Student: What surface does the binder cover on our target, a transcription regulator PadR N-terminal domain-containing protein?

Tutor: It covers a helical patch with exposed tyrosines, along with neighbouring strands rich in arginine. All the structures and binding outcomes here are computed rather than measured.

Student: The target sequence is: MAIQYGGVILDLCVLALVEKEDTYGYKLTHDVKQTLNVSESTLYPVLRRLTKEQYLSTYDRPFDGRNRRYYQITDKGKIRLRNLKTEWKQYTQKVEDIIRGNQK

The starting minibinder, 66 residues long, is: SNESYEARSFRRFKPFVDAAQAVEARPGGKVTEEDLARLRALTKYDFPEDYKEHFEDKAAELKARL

Folding the sequences together gives this model.
């Protein structure tokens, strides 16, 4: 991995994945690591913060004799995700303009 | 930089991570009750609940594949 990702980008990725389908921590970290080279120690604080800030909520499902905690995006989280997607689109366009020398 | 409290806390569980990886790398690698007991013994300190759940799901994945 040559590029390090900041907290806002991780919020975007986590919220997008959870919006697509409810998921649990182990699976979510696996899915993010498939795309980005980030660690569990980076991702779990993001999950805790997004849950504390009510962008995510949790519920339990039985699995293998224990409860497995699932994360679900909230309406507040969907609004946050929409705003982050817009900011990401604008940011990436600005970076592309610099890379190609198309700055005004 | 991932040298937050969380990064240092997760690194404290390196013996668990290394032992789990050794089970994964075992030819024909089956997870036994002894393996699971050993993995639990390597976690001498209170886990945050989400990390505990993470490691339990990793053990379940290994058990299901072996």
């Amino acid at each position: 991995m040559a590029i390090q990702y900041g907290g806002v980008i991780l919020d975007l990725c986590v919220l997008a994945l959870v919006e697509k389908e409810d998921t649990y921590g182990y699976k979510l970290t696996h899915d993010v690591k498939q795309t980005l080279n980030v660690s569990e120690s980076t991702l779990y604080p993001v999950l805790r913060r997004l849950t504390k800030e009510q962008y995510l909520s949790t519920y339990d499902r039985p699995f293998d004799g224990r409860n497995r905690r699932y994360y679900q995006i909230t309406d507040k989280g969907k609004i946050r995700l929409r705003n982050l997607k817009t900011e990401w689109k604008q940011y990436t366009q600005k970076v592309e303009d610099i890379i190609r020398g198309n700055q005004k | 930089s991932n040298e937050s409290y969380e990064a240092r806390s997760f690194r404290r569980f390196k013996p668990f991570v290394d032992a789990a990886q050794a089970v994964e790398a075992r030819p024909g690698g089956k997870v036994t009750e002894e393996d699971l007991a050993r993995l639990r013994a390597l976690t001498k300190y209170d886990f945050p609940e989400d990390y505990k759940e993470h490691f339990e799901d990793k053990a379940a994945e290994l058990k299901a594949r072996l």

How do they meet?

Tutor: Mostly through the binder's helix 3, with help from helix 1. Binder E6, D50, E53 and D57 pair with target arginines, while Y51, H54, K58 and E61 lie against target tyrosines. Each variant builds on the best design so far, the template.

Student: How does Q to D at position 21 fare against the template?

Tutor: About equally, by prediction. On binder helix 1, Q21 has no lasting target contact, whereas D21 forms a salt bridge with target K33. An exposed ion pair may barely repay the cost of displacing water. The template stays.

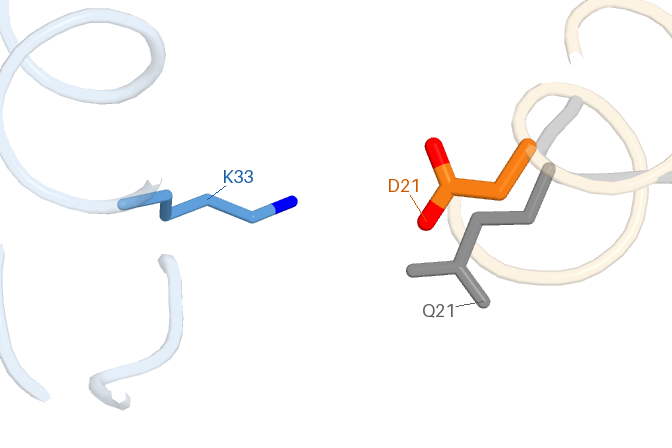
Q to D at position 21 near target K33, with the old binder overlaid on the new pose, the old side chain gray, the new one orange and the target blue. In every panel, a dashed line is a polar contact in that particular model; the text follows the consensus of the predictions, so the two can differ.

Student: Is E to T at position 56 deleterious to binding?

Tutor: Yes, it is predicted to be, so it is not kept. On helix 3, binder E56 rests against target R66 and shares a backbone hydrogen bond with it. The variant cannot be placed reliably. In this template, a long acidic side chain may help settle the helix beside the arginine.

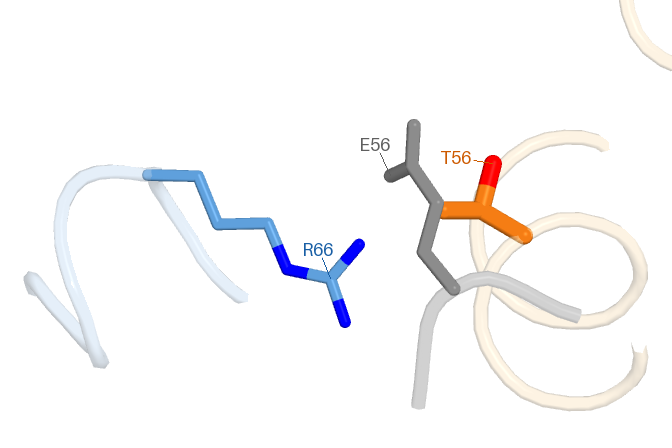
E to T at position 56, beside target R66.

Student: Do K to Y at position 58 and E to F at position 61 make the binder less effective?

Tutor: Yes, far less effective in the prediction. Both original helix 3 residues lean on target Y26, and binder E61 also hydrogen-bonds to it. Phenylalanine cannot make that bond, and two new rings might crowd the tyrosine, but the variant's pose is uncertain and neither change can be singled out.

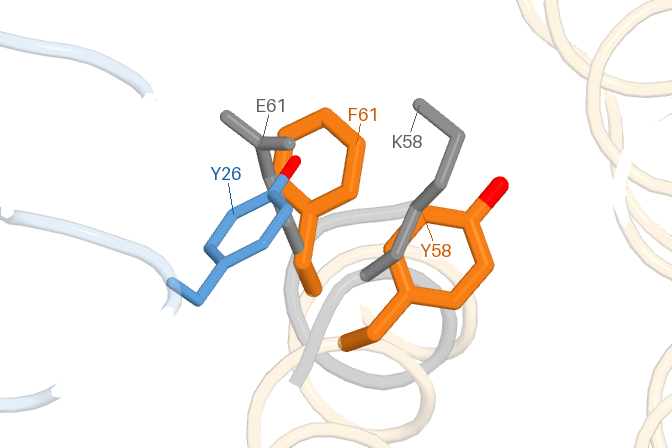
K to Y at position 58 and E to F at position 61, overlaid on the earlier pose near target Y26.

Student: Can D to W at position 57 with A to L at position 60 out-bind the template?

Tutor: No, it is predicted to fall far short. On helix 3, binder D57 touches target Y24 and Y26 and forms salt bridges with R66 and R68, while binder A60 meets target F63. No dependable pose emerges for the variant, plausibly because it removes a well-paired charge and adds bulk.

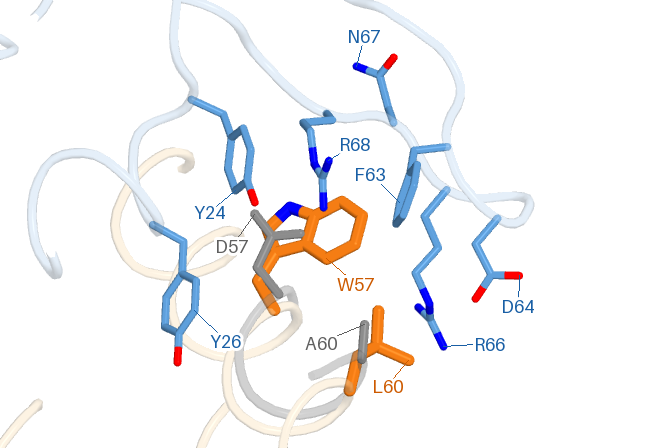
D to W at position 57 and A to L at position 60, near target Y26, F63, R66 and R68.

Student: Would D to V at position 57 with K to S at position 58 raise or lower binding?

Tutor: Lower it greatly, the prediction suggests, and the placement is unclear. Valine cannot replace binder D57's salt bridges to target R66 and R68, and serine is probably too short to cover target Y26 as binder K58 does. Either loss could matter.

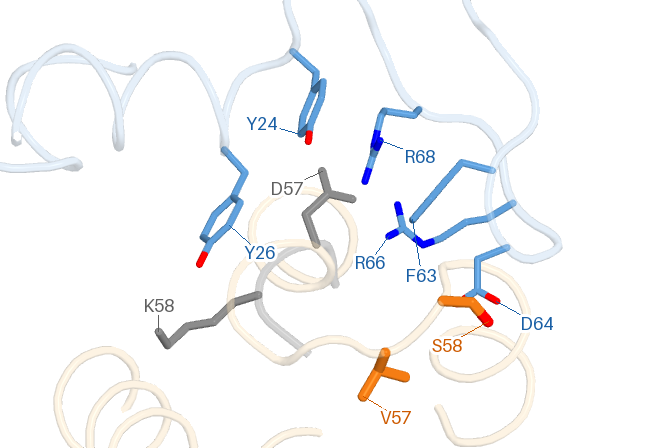
D to V at position 57 and K to S at position 58, overlaid on the earlier pose near target Y26, R66 and R68.

Student: How does N to V at position 2 with E to K at position 56 compare?

Tutor: It is predicted to fare far worse, with no trustworthy pose. Binder N2 sits in a loop without a consistent target partner. At position 56, lysine would put a positive charge where glutamate meets target R66. Repulsion is a reasonable guess, though the changes are not separated.

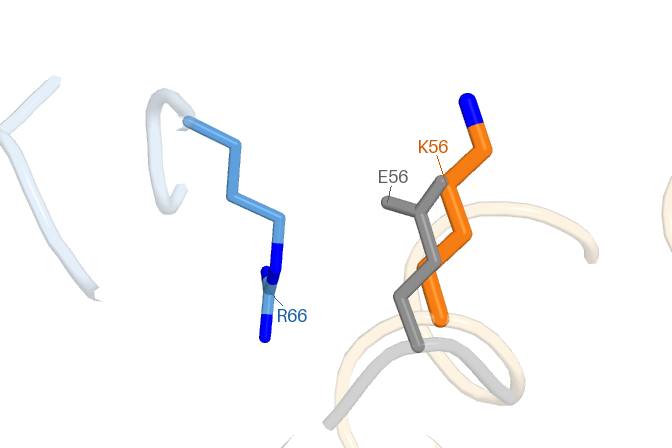
E to K at position 56, overlaid on the earlier pose beside target R66.

Student: Is E to Y at position 56 with K to D at position 58 deleterious?

Tutor: Yes, severely so in the prediction. The original residues lie against target R66 and Y26, respectively. Aspartate lacks lysine's long carbon stretch for covering a ring, and tyrosine may fit poorly at position 56, but without a reliable pose this remains inference.

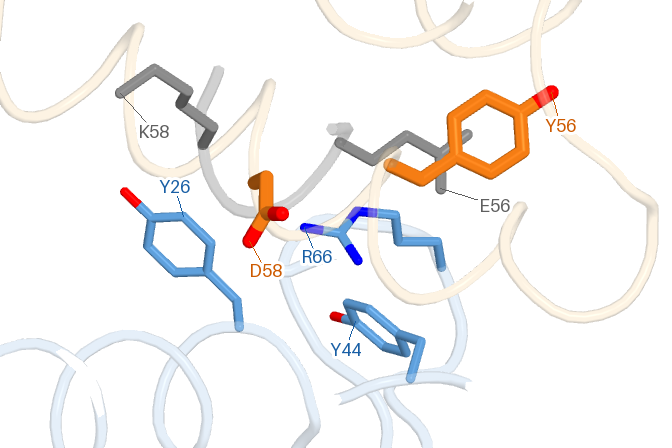
E to Y at position 56 and K to D at position 58, overlaid on the earlier pose near target Y26, Y44 and R66.

Student: Do E to R at position 53 and E to A at position 56 leave the binder less effective?

Tutor: Yes, modelled binding is far weaker, and the pose is unresolved. On helix 3, binder E53 forms a salt bridge with target R69, and binder E56 adjoins target R66. Removing both acids and adding arginine probably suits these positive strands badly. The starting design remains the template.

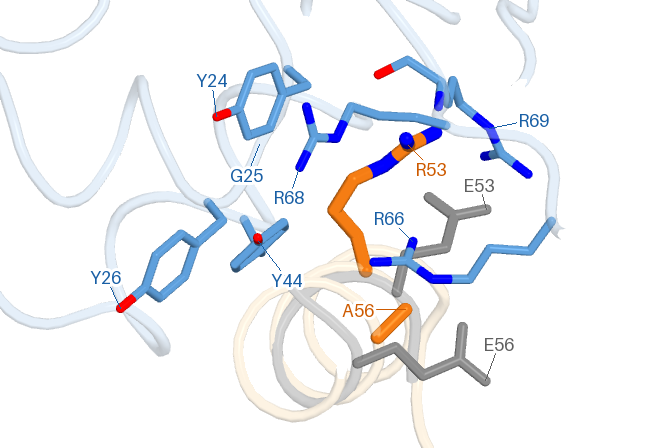
E to R at position 53 and E to A at position 56, overlaid on the earlier pose near target R66, R68 and R69.

Student: Can Q to D at position 21 with A to L at position 59 out-bind the template?

Tutor: Yes, by a wide predicted margin, and both changes enter the template. Binder D21 again pairs with target K33, though close to the like charge of target E40, and binder E53 stops packing against target R69. Position 59, on helix 3, has no persistent target contact as alanine or leucine. Since D21 alone ties, L59 appears to matter, by itself or together with D21. It might steady the binder's fold, but the contacts do not explain the gain.

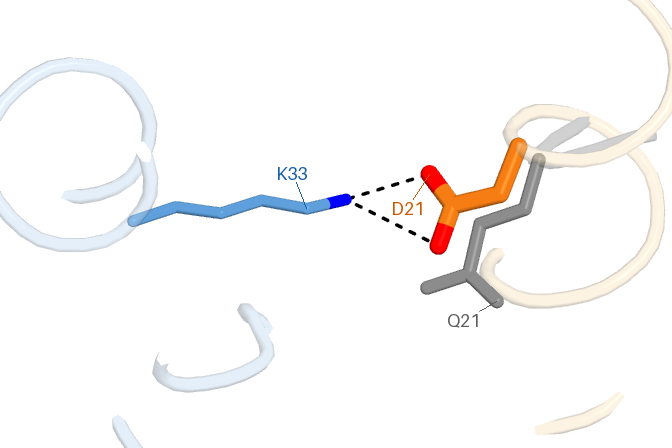
Q to D at position 21 near target K33, with the old binder overlaid on the new pose.

Student: Would H to F at position 54 be expected to raise or lower binding?

Tutor: Raise it, most likely, and F54 joins the template. Both helix 3 rings nestle among target Y26, E40 and Y44. Phenylalanine gives up histidine's hydrogen bond to Y44, but its greasier ring may suit the tyrosines better. Binder P48 also gains contact with target R48, and binder E53 settles back against target R69, while binder F13 loses touch with target E40.

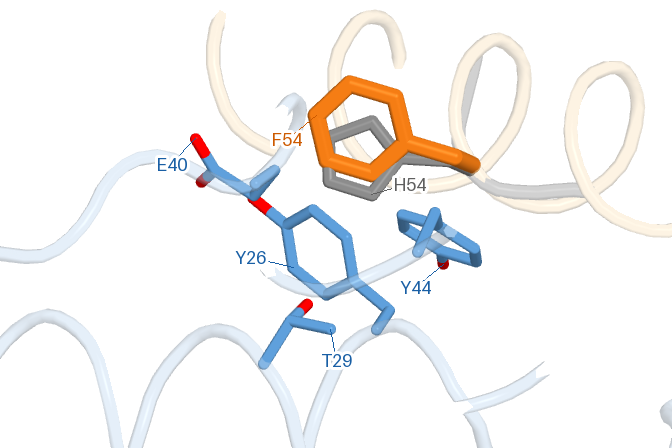
H to F at position 54, among target Y26, E40 and Y44.

Student: How does D to N at position 21 fare?

Tutor: About equally in predicted binding, so D21 stays. Asparagine trades the salt bridge to target K33 for hydrogen bonds to target K33 and E40. Losing an attraction and relieving a repulsion may roughly cancel.

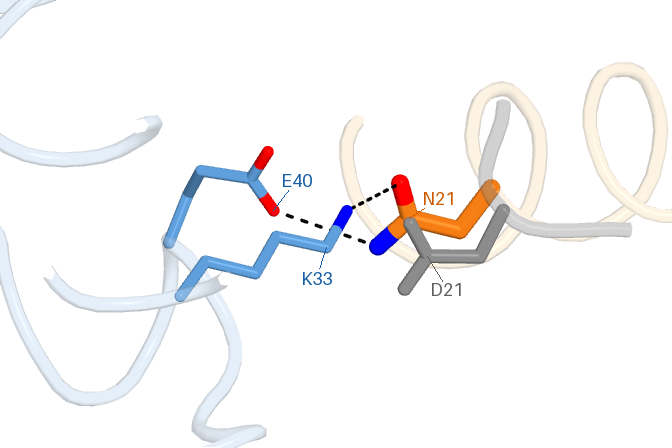
D to N at position 21, beside target K33 and E40.

Student: Is F to N at position 10 with E to T at position 56 deleterious?

Tutor: No, it is predicted to be advantageous, and both changes carry forward. On helix 1, binder F10 lies against target S41 and P45, whereas N10 only grazes P45. Binder T56 keeps the contact with target R66, and binder F13 regains target E40. The smaller N10 may let helix 1 settle differently. Still, T56 alone hurts in an earlier template, and neither change is isolated in this one, so the credit belongs to the pair.

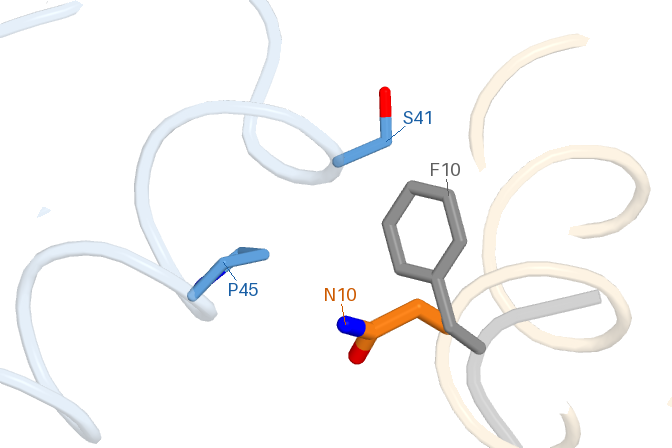
F to N at position 10, near target S41 and P45.

Student: Do F to V at position 13 and Y to P at position 51 render the binder less effective?

Tutor: Yes, far less by prediction, with no convincing placement. Binder F13, on helix 1, covers target E40, S41 and Y44, while binder Y51, on helix 3, meets target Y44 and R48. The changes strip two rings from around Y44, and proline may also distort the helix.

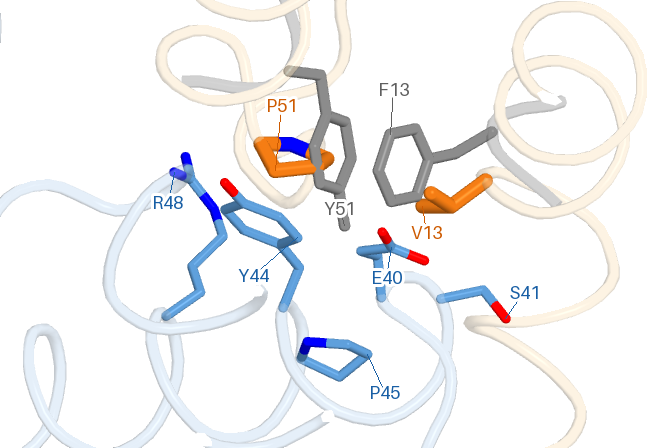
F to V at position 13 and Y to P at position 51, near target E40, S41, Y44 and R48.

Student: Can E to D at position 53 with F to I at position 54 out-bind the template?

Tutor: No, its computed binding falls far short. Binder D53 keeps the hydrogen bond to target R69's backbone and gains a salt bridge with target R66, but no longer packs against R69. Binder I54 touches target G25 and Y44, losing Y26 and E40. Binder K58 swaps its hydrogen bond to target Y26 for a salt bridge with target E40, near the positive K33. Isoleucine may fill the ring's space poorly, though either change could be responsible.

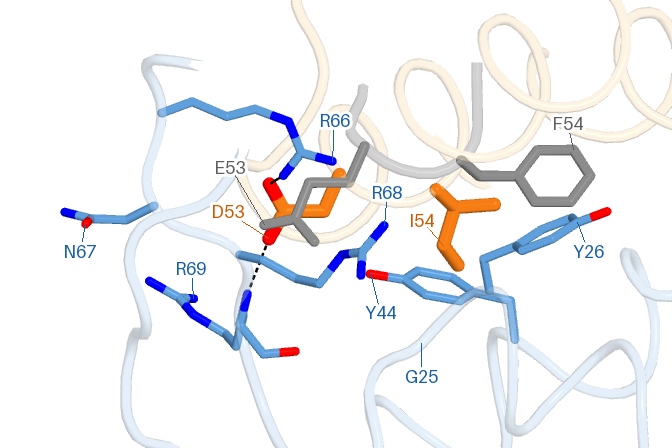
E to D at position 53 and F to I at position 54, near target G25, Y26, Y44, R66 and R69.

Student: Would Y to I at position 51 be expected to raise or lower binding?

Tutor: Lower it, most likely. Binder Y51 rests against target Y44 and R48, while I51 merely brushes R48. Binder V17 and P48 also lose their contacts with target S41 and R48, although binder N10 gains packing against target P45. A broad ring seems to span this surface better than a short, branched side chain.

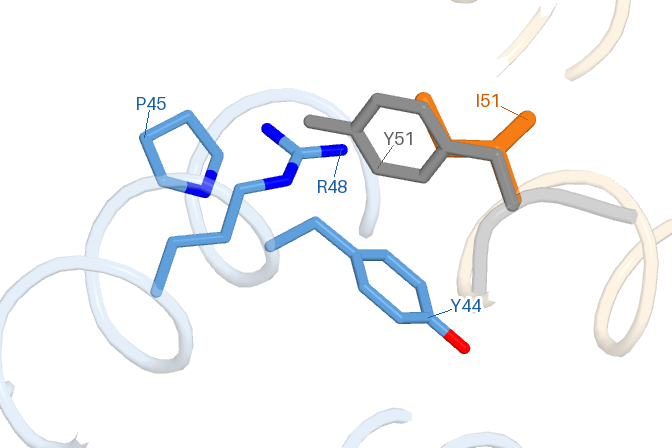
Y to I at position 51, near target Y44, P45 and R48.

Student: How does E to R at position 53 fare on its own?

Tutor: Far worse, by prediction. Binder R53 gains a salt bridge with target D60 and a hydrogen bond to target N67's backbone. However, it loses the bond to target R69's backbone and brings positive charge beside that arginine, costs that apparently outweigh the gains.

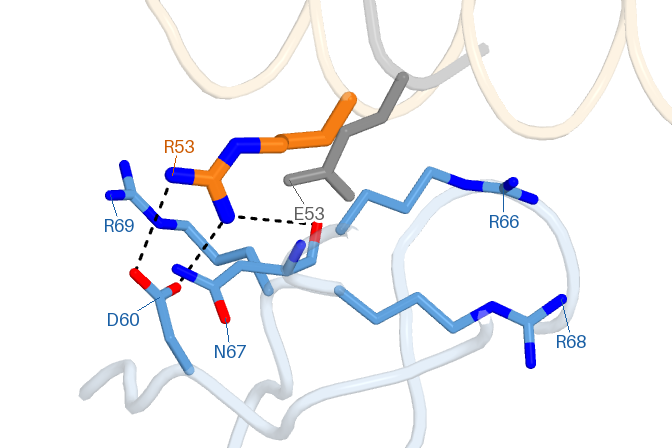
E to R at position 53, near target D60, N67 and R69.

Student: Is E to K at position 6 with D to N at position 50 deleterious?

Tutor: Yes, strongly so in the prediction. On helix 1, binder E6 only skims target R48, whereas K6 presses a like charge against it. On helix 3, binder N50 still touches target Y44 but loses D50's packing and salt bridge with R48. Binder E53 also loses its bond to target R69's backbone. Together, the changes probably leave R48 in a less welcoming environment, and neither is kept.

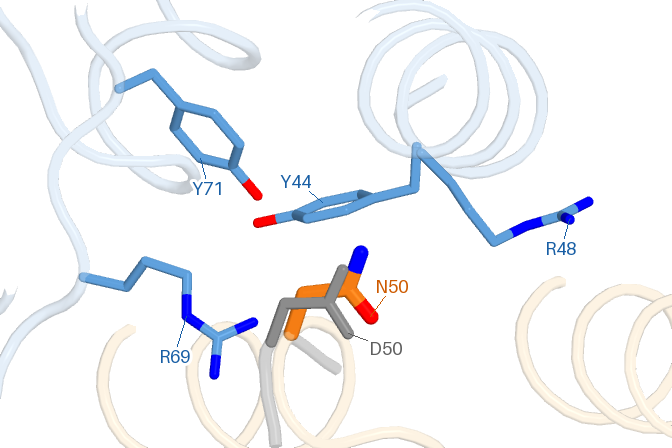
D to N at position 50, near target Y44, R48, R69 and Y71.

Student: Which design comes out best overall?

Tutor: The one carrying N10, D21, F54, T56 and L59. It is predicted to bind far better than the start, with a confidently modelled interface. Its sequence is: SNESYEARSNRRFKPFVDAADAVEARPGGKVTEEDLARLRALTKYDFPEDYKEFFTDKLAELKARL

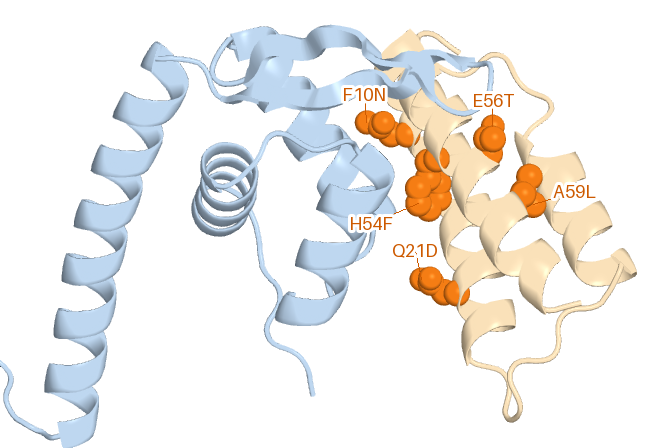
The whole final complex, with the target pale blue, the binder pale orange and side chains that differ from the start as orange spheres.

Student: What does this target want from a binder?

Tutor: The predictions favor an aromatic centre flanked by acids. Binder F13, Y51 and F54 surround target Y44, with the clearest evidence for tyrosine at 51 and phenylalanine at 54. Binder D50 pairs with target R48, E53 meets target R69, and D57 bridges target R66 and R68. The long polar side chains of binder K58 and E61 hydrogen-bond to target Y26.

Elsewhere on the binder, the predictions favor N10 with T56, and L59 with either aspartate or asparagine at 21. They disfavor positive charges facing the target's arginines and the loss of central rings. Paired changes that disturb binder positions 57, 58 or 61, or put proline in helix 3, also fare poorly.